# A nanobody against ferrous iron transport protein A

The target is ferrous iron transport protein A from Eubacteriales, a small protein associated with bacterial iron uptake. The site spans a face of its strands, the adjoining loops and a helical patch.

Target sequence: MELGLDAMAPGQRGRIATLVGSGPMARRLGDLGFVQGTGITCLYRSPAGDPTAYGIRGTVIALRKQDAARVRVRL

Starting nanobody (VHH): QVQLQESGGGLVQAGGSLRLSCAASGRTVSIIVVGWYRQAPGKERELVATIDTDGRTIYADSVRGRFTIARDNAKNTVYLQMNSLNPEDTAVYYCNALDPSSPDSIIPSYWGQGTQVTVSS

Folding the sequences together gives this model.
Amino acid sequence: MELGLDAMAPGQRGRIATLVGSGPMARRLGDLGFVQGTGITCLYRSPAGDPTAYGIRGTVIALRKQDAARVRVRL
Amino acid sequence: QVQLQESGGGLVQAGGSLRLSCAASGRTVSIIVVGWYRQAPGKERELVATIDTDGRTIYADSVRGRFTIARDNAKNTVYLQMNSLNPEDTAVYYCNALDPSSPDSIIPSYWGQGTQVTVSS
Repeated sequence: MELGLDAMAPGQRGRIATLVGSGPMARRLGDLGFVQGTGITCLYRSPAGDPTAYGIRGTVIALRKQDAARVRVRL
Repeated sequence: QVQLQESGGGLVQAGGSLRLSCAASGRTVSIIVVGWYRQAPGKERELVATIDTDGRTIYADSVRGRFTIARDNAKNTVYLQMNSLNPEDTAVYYCNALDPSSPDSIIPSYWGQGTQVTVSS
């Protein structure tokens, strides 16, 4: 099952399927490990719903919903 | 920039209690998201508890009801009170800080060096 990273719930684990878009943001996400095949875990979502923290490549990074939605994950 | 120093780890018997401290500098703990994470040998780092800028807390299911995260703004410190400890709680505990007011779309976090908690049976 494939979904946007923004729809991933805390506690869920998956692998990155694809990154939608190009340009500086895509490059920054790629440099942080948001590339096909990388394991990712949703760790925390603010009670306000944004931002969401993810575990990726042994570190924790938060993304806002609109940026997380550019990442497709396979559960 | 945030710098974090954990303390309070140690050896404790099952059923016991321990309080971890995460002292922050560079930013006030009331305006950042602070969390505790843990990593047992051979396992992935996992969320334990977080406290956001509004004081809202989130706990992992495995610790709910036993652990309490709290913020002391006067000391610029976040605590993790751990009660009813069991051997499965044995891990290195890390403090993590994330500034949600960052103008960037990608918000990195900052980690302390970790403090060992060992629960013996």

Numbering runs sequentially along each chain and follows no antibody scheme. All structures and effects described here come from a predictive model, and real binding may differ.

At the start, the binder's third hypervariable loop, CDR3, makes most of the contacts. Its Ile106 rests against target Met25, Arg28, Leu29, Leu32 and Leu63, while the residues after it follow the target strand carrying Val60 and Ala62. Binder Val33, in CDR1, meets target Tyr44, and framework residues Tyr37 and Trp111 flank target Val60. Each candidate carries one or more edits to the baseline, the best design so far.

## CDR3 along the target strand

The sequence containing I107D is predicted to bind more loosely than the baseline. Binder Ile107 forms a backbone hydrogen bond with target Ala62 and lays its side chain against Pro51 and Ala62. Aspartate keeps the bond but loses the side-chain contacts, probably because a short, charged group suits this nonpolar surface poorly.

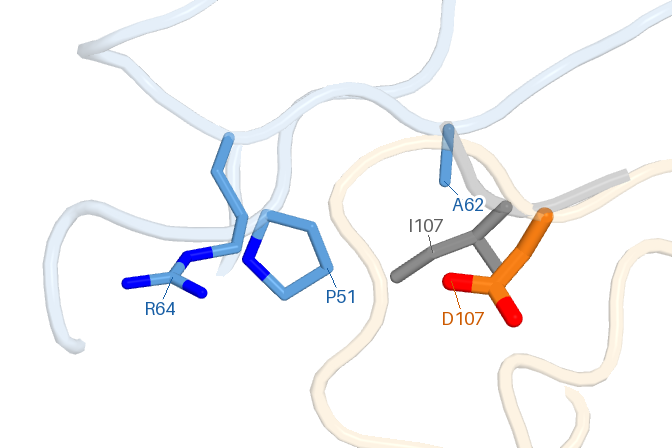
The I107D edit beside target Pro51, Ala62 and Arg64, with the old side chain in gray, the new one in orange and target residues in blue. These views use one predicted model apiece and draw its polar contacts as dashes; some don't hold up in repeat predictions, and the text doesn't count them.

Together, N96D, D104M, I107L and S109W severely compromise predicted affinity. In the baseline, Ile107 and Ser109 hydrogen-bond to the target strand, while Asn96 and Asp104 only graze target Val60 and Arg64, respectively. The candidate cannot be placed reliably on the target, so the loss cannot be traced to any one edit.

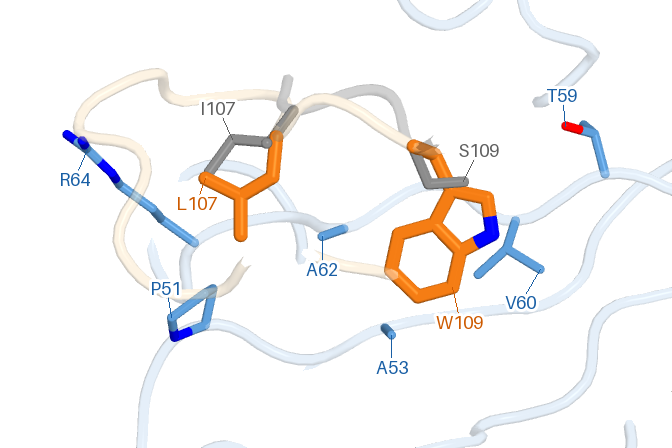
I107L and S109W near target Pro51, Thr59, Val60 and Ala62.

The N96V variant is modelled as a better binder than the baseline. Where asparagine hardly reaches target Val60, valine settles against it, and pairing two nonpolar side chains plausibly explains the gain. Binder Tyr37 also gains a hydrogen bond to the backbone of target Thr59, although Trp111 loses its bond to that residue. N96V enters the baseline.

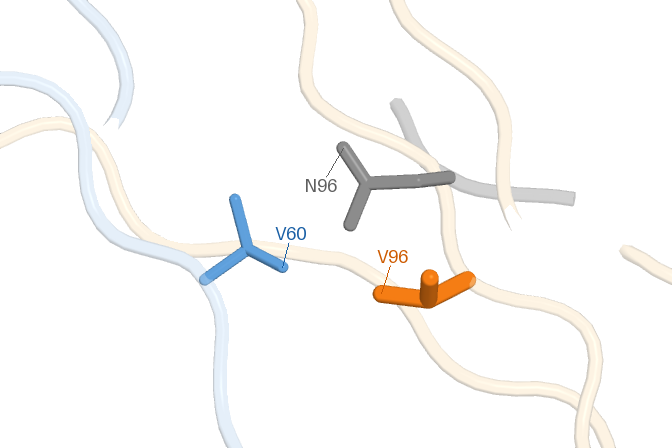
N96V next to target Val60.

## The surface around target Tyr44 and Pro51

Relative to the baseline, the candidate with I32L and P100L is predicted to bind worse. Position 32, in CDR1, has no lasting target contact with either side chain. Leu100 keeps proline's contact with target Tyr44 and adds Pro51, but the salt bridge from binder Asp61 to target Arg13 disappears. With hydrogen bonds gained elsewhere, the contacts give no clear explanation.

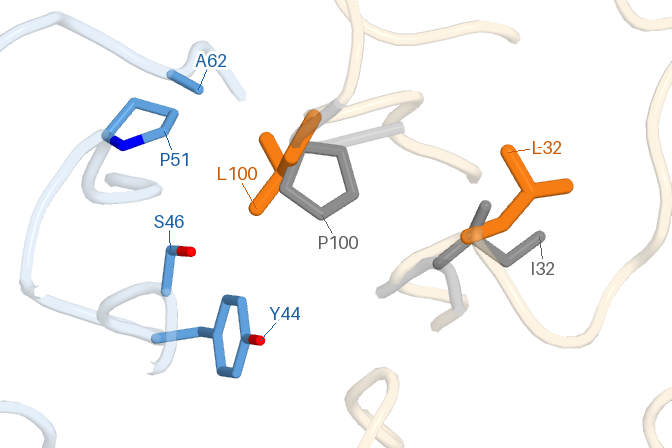
P100L and I32L, with target Tyr44, Ser46, Pro51 and Ala62.

The affinity expected from L98F with P100L trails that of the baseline by a wide margin. Binder Leu98 lies on target Val60, Ile61 and Ala62, and phenylalanine trades Ile61 for Ala53. Leu100 again reaches target Pro51, and the Arg13 salt bridge is again lost. The steeper drop casts suspicion on the ring at 98, though this pair does not isolate it.

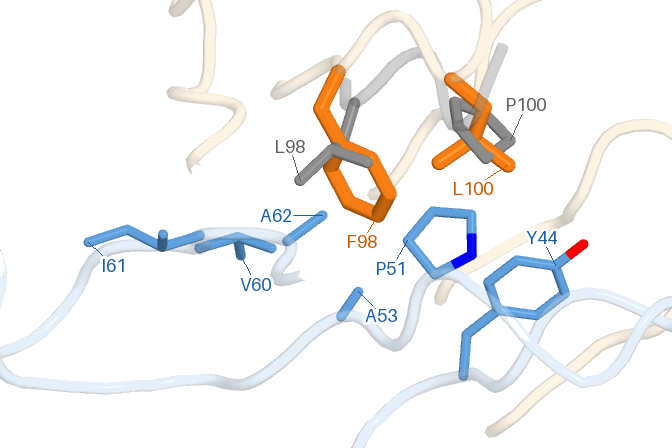
L98F and P100L among target Tyr44, Pro51, Ala53, Val60, Ile61 and Ala62.

The sequence containing V33T, P100I, I106L and I107G is computed to bind more loosely. Positions 33 and 100 both leave target Tyr44, with Ile100 meeting Pro51 and Arg64 instead. Leu106 stays on the helical patch. Gly107 retains the backbone bond to target Ala62 but has no side chain to cover it. The lost nonpolar contacts may outweigh a new salt bridge between binder Asp104 and target Arg28.

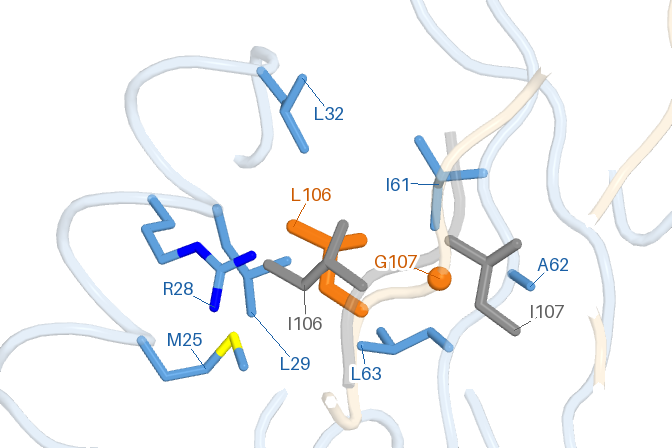
I106L and I107G, with target Met25, Arg28, Leu32, Ala62 and Leu63.

The combination of T53F, L98Y, P103W and I107V sharply reduces predicted affinity, and no dependable binding geometry emerges. Baseline Thr53, in CDR2, hydrogen-bonds to target Tyr44, Leu98 and Ile107 cover Ala62, and Pro103 skims Arg64. Three new aromatic side chains may be more than the interface can accommodate, but their separate effects are unknown.

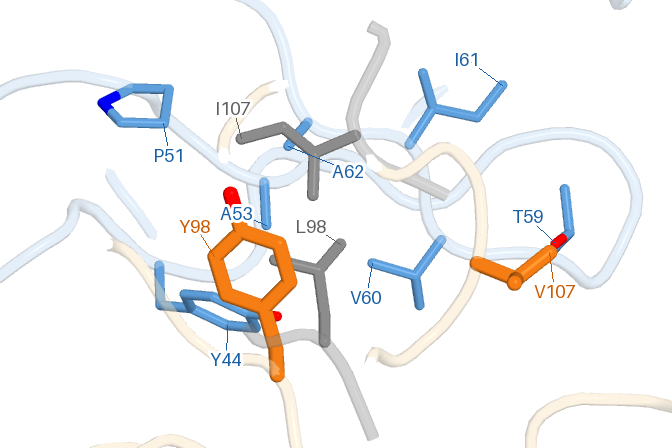
L98Y and I107V near target Tyr44, Pro51, Val60 and Ala62.

## The far end of CDR3 and the CDR1 flank

The variant with P108L and S109G is predicted to be a better binder than the baseline. Pro108 only brushes target Val60, whereas leucine reaches Leu32 on the helical patch. Gly109 gives up serine's hydrogen bond to target Thr59 and part of its contact with Val60, yet preserves the backbone pairing with Val60. Added nonpolar contact and a more adaptable backbone could each contribute. Both edits are carried forward.

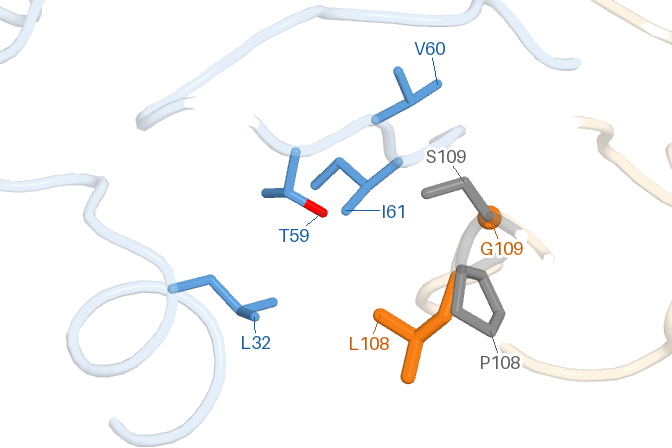
S109G and P108L beside target Leu32, Thr59, Val60 and Ile61.

Relative to this baseline, V34T is expected to bind about the same. Binder Val34, in CDR1, touches target Tyr44, while the similarly shaped but more polar threonine makes no persistent contact. Either that contact is worth little, or a new hydrogen bond from binder Arg56 to the backbone of target Pro10 offsets it. The baseline keeps valine.

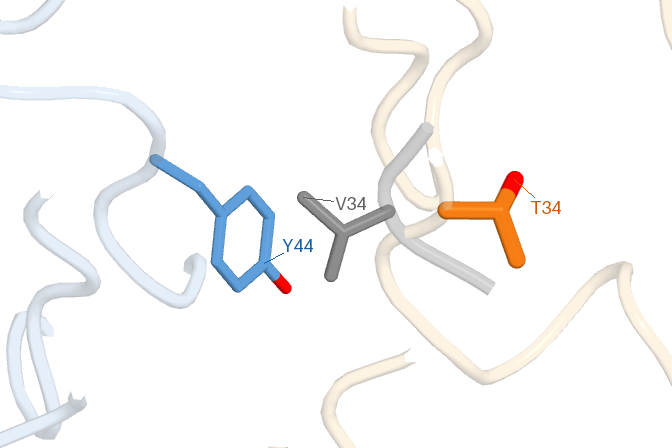
V34T near target Tyr44.

The predicted affinity conferred by I107L falls short of the baseline's. Leucine maintains both the backbone bond and the side-chain contact with target Ala62, but it no longer reaches Pro51. Since the two side chains are isomers, the result suggests that shape matters here as well as hydrophobicity, with isoleucine's branch near the backbone giving the better fit.

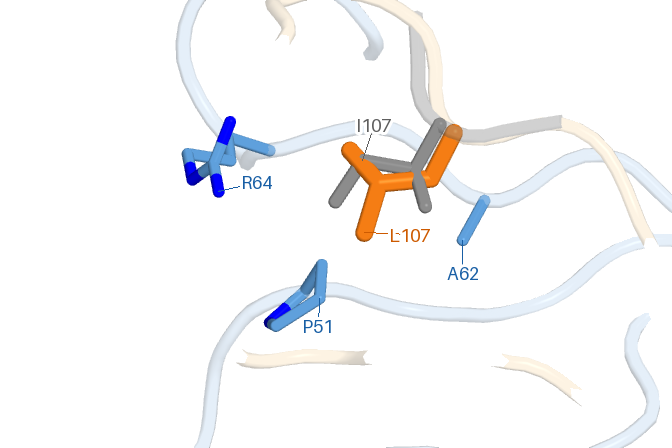
I107L beside target Pro51, Ala62 and Arg64.

## The helical patch and the CDR2 side

The sequence containing T50H, Y59P, P103Q and I106Y is expected to bind far more loosely. His50 still meets target Leu43, and positions 59 and 103 remain on the fringes of target Arg13 and Arg64. The clearest change is at 106, where tyrosine loses isoleucine's contacts with target Leu29 and Leu63, while neighbouring Ile107 slips off Pro51. The ring may sit poorly in the patch, though the other edits could share responsibility.

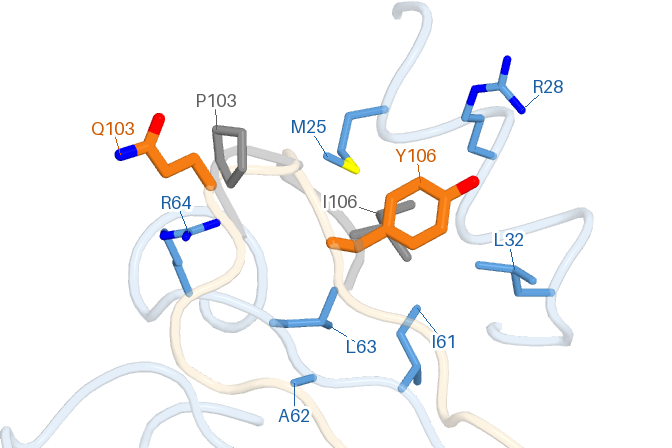
I106Y and P103Q, with target Met25, Arg28, Leu32, Leu63 and Arg64.

As a group, D52R, I58P, S102G and I107Y greatly weaken modelled affinity and leave the binder's placement uncertain. In the baseline, Asp52 rests on target Tyr44, Ile58 on Gly11 and Leu43, and Ile107 on Pro51 and Ala62, while the Ser102 backbone bonds to Arg64. The edits alter charge, bulk and backbone freedom across both CDR2 and CDR3, so no single cause stands out.

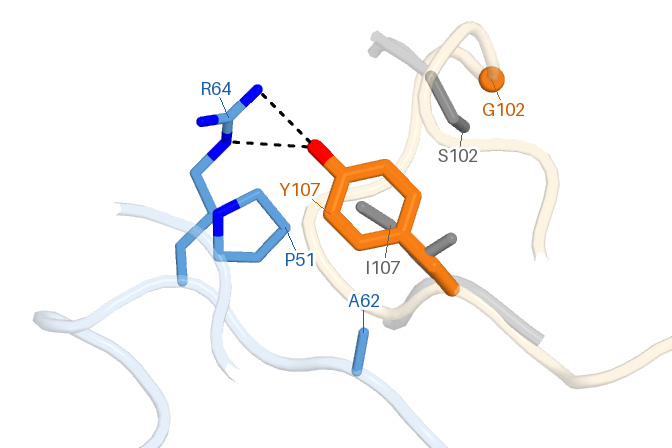
I107Y and S102G near target Pro51, Ala62 and Arg64.

The variant with I58M, S102D, D104E and I106Y is computed to be a much worse binder than the baseline. The edits affect the Ile58 contact with target Leu43, two residues whose backbones bond to target Arg64, and the Ile106 contact with the helical patch. No credible complex is obtained. Tyrosine at 106 again accompanies a large loss, but again in company.

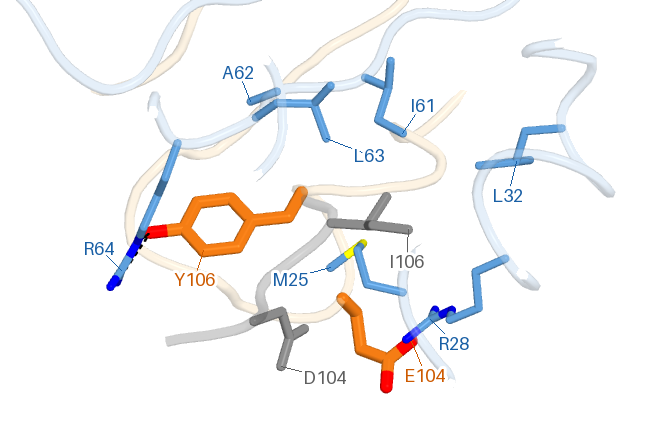
I106Y and D104E, with target Met25, Arg28, Leu32, Leu63 and Arg64.

Relative to the baseline, the candidate with V34N, L98N, S102G and L108F is expected to bind far worse. Both asparagines hydrogen-bond to target Tyr44, Gly102 keeps the backbone bond to Arg64, and Phe108 touches Ile61 as well as Leu32. Asn98, however, abandons leucine's contacts with target Val60 and Ala62. One reading is that new polar bonds cannot pay for uncovering this nonpolar surface.

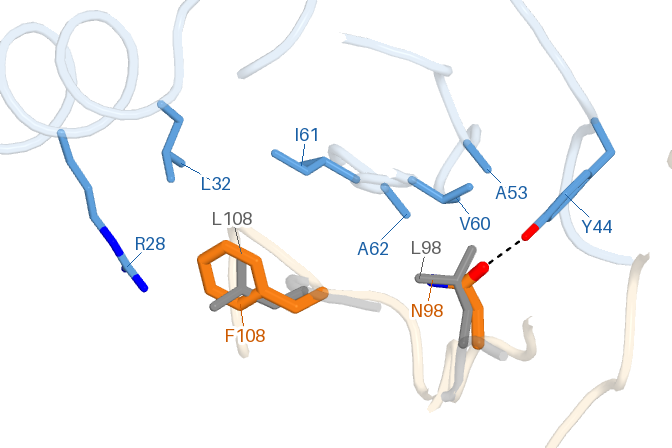
L98N and L108F among target Leu32, Tyr44, Val60, Ile61 and Ala62.

The affinity predicted for I58L with L98G lies far below the baseline's, and the model cannot settle on a bound arrangement. I58L reshapes the side chain facing target Gly11 and Leu43, while L98G removes the one covering Tyr44, Val60 and Ala62. An empty space at 98 is the likelier cause on chemical grounds, but neither edit is tested alone.

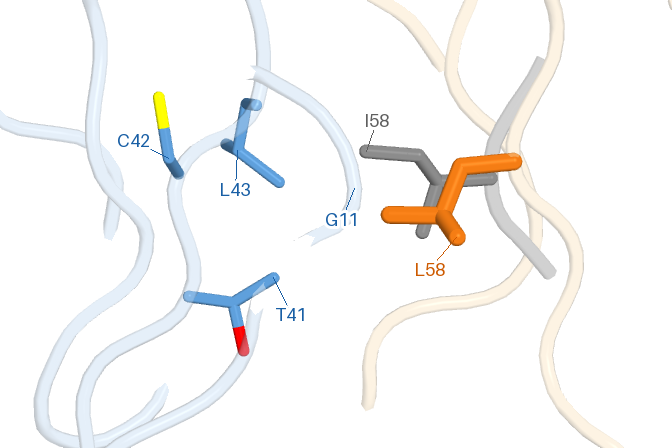
I58L near target Gly11, Thr41, Cys42 and Leu43.

## The residues that frame target Tyr44

The sequence containing I32A, V34T, T50V and D52V is predicted to bind more tightly. Ala32 lies against target Tyr44, which isoleucine only grazes, and binder Val33 regains contact with it. Val52 replaces a charged group against the same residue. Thr34 and Val50 lose their predecessors' contacts with target Tyr44 and Leu43, respectively. A closer, less polar setting for the tyrosine may explain the gain. V34T alone makes little difference, which points to the other edits without separating them. All four join the baseline.

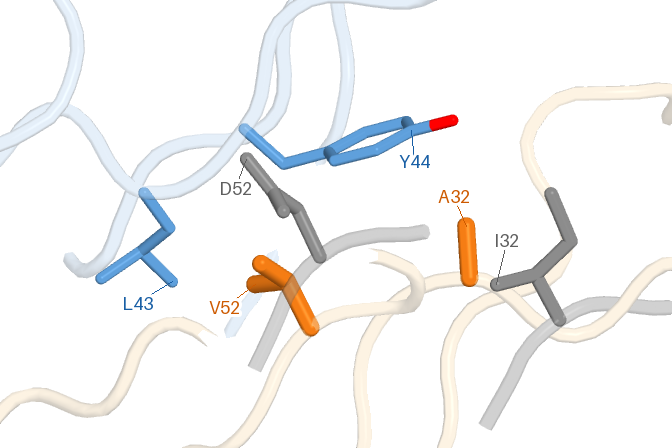
D52V and I32A beside target Leu43 and Tyr44.

The P100R edit heavily compromises predicted affinity. Binder Pro100 sits against target Pro51, whereas arginine makes only glancing contact with Tyr44, Ser46 and Pro51 and finds no salt bridge. The long, charged side chain seems a poor substitute for a compact ring, and losing proline may also loosen the CDR3 backbone.

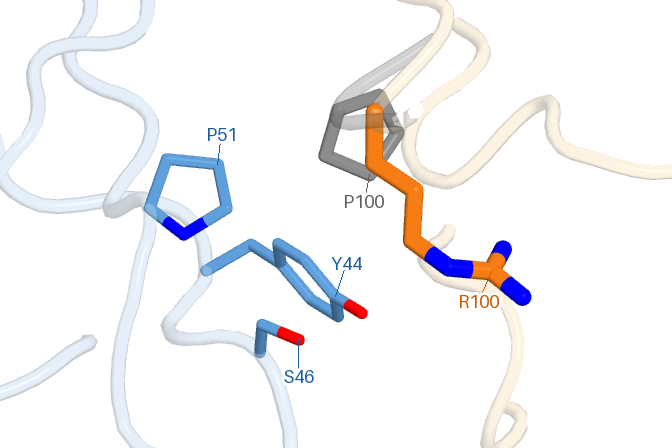
P100R near target Tyr44, Ser46 and Pro51.

The L98F variant is modelled as a far worse binder than the baseline. Phenylalanine keeps target Val60 and Ala62, loses Ile61, and adds Tyr44 and Ala53. Nearby, binder Pro100 leaves target Pro51 and the Asp104 backbone loses its bond to target Arg64. With this edit isolated, the likely reading is that the ring is too bulky and displaces the rest of the loop, despite its own added contacts.

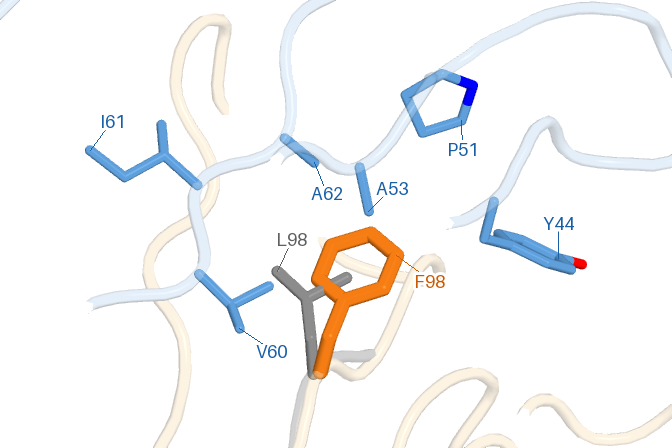
L98F among target Tyr44, Ala53, Val60, Ile61 and Ala62.

## The interface as a whole

The best design overall carries I32A, V34T, T50V, D52V, N96V, P108L and S109G. It is predicted to bind far better than the starting nanobody, and its interface is modelled with confidence.

Final sequence: QVQLQESGGGLVQAGGSLRLSCAASGRTVSIAVTGWYRQAPGKERELVAVIVTDGRTIYADSVRGRFTIARDNAKNTVYLQMNSLNPEDTAVYYCVALDPSSPDSIILGYWGQGTQVTVSS

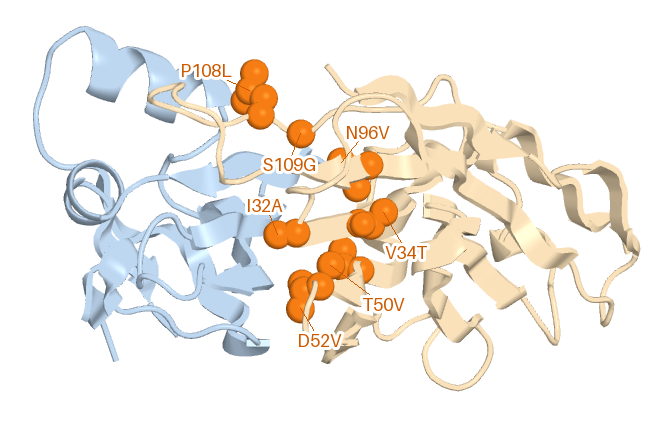
The final complex, with the target in pale blue, the binder in pale orange and side chains that differ from the start as orange spheres.

The predictions favor a binder whose CDR3 pairs with the target strand and covers it with closely fitted aliphatic side chains. Binder positions 107 and 109 supply backbone bonds to target Ala62 and Val60. Position 96 does better with valine than asparagine against Val60, position 98 prefers leucine over Val60 and Ala62, and isoleucine at 107 bridges Ala62 and Pro51. Proline at 100 also suits target Pro51.

Ile106 occupies the helical patch, although its replacements are tested only in combination. Leu108 and Gly109 are favored as a pair. Around target Tyr44, the preferred arrangement is small and nonpolar, with Ala32, Val33 and Val52. Polar contacts complete the interface: the binder backbone at 102 and 104 bonds to target Arg64, framework Tyr37 and Arg45 bond to the backbone of target Thr59 and Gly58, and binder Asp61 pairs with target Arg13.

The predictions argue against aspartate or even leucine at 107, arginine at 100 and phenylalanine at 98. Evidence from combined edits also discourages tyrosine at 106 and asparagine or glycine at 98. On this surface, the fit of a side chain appears to matter more than how many residues it touches.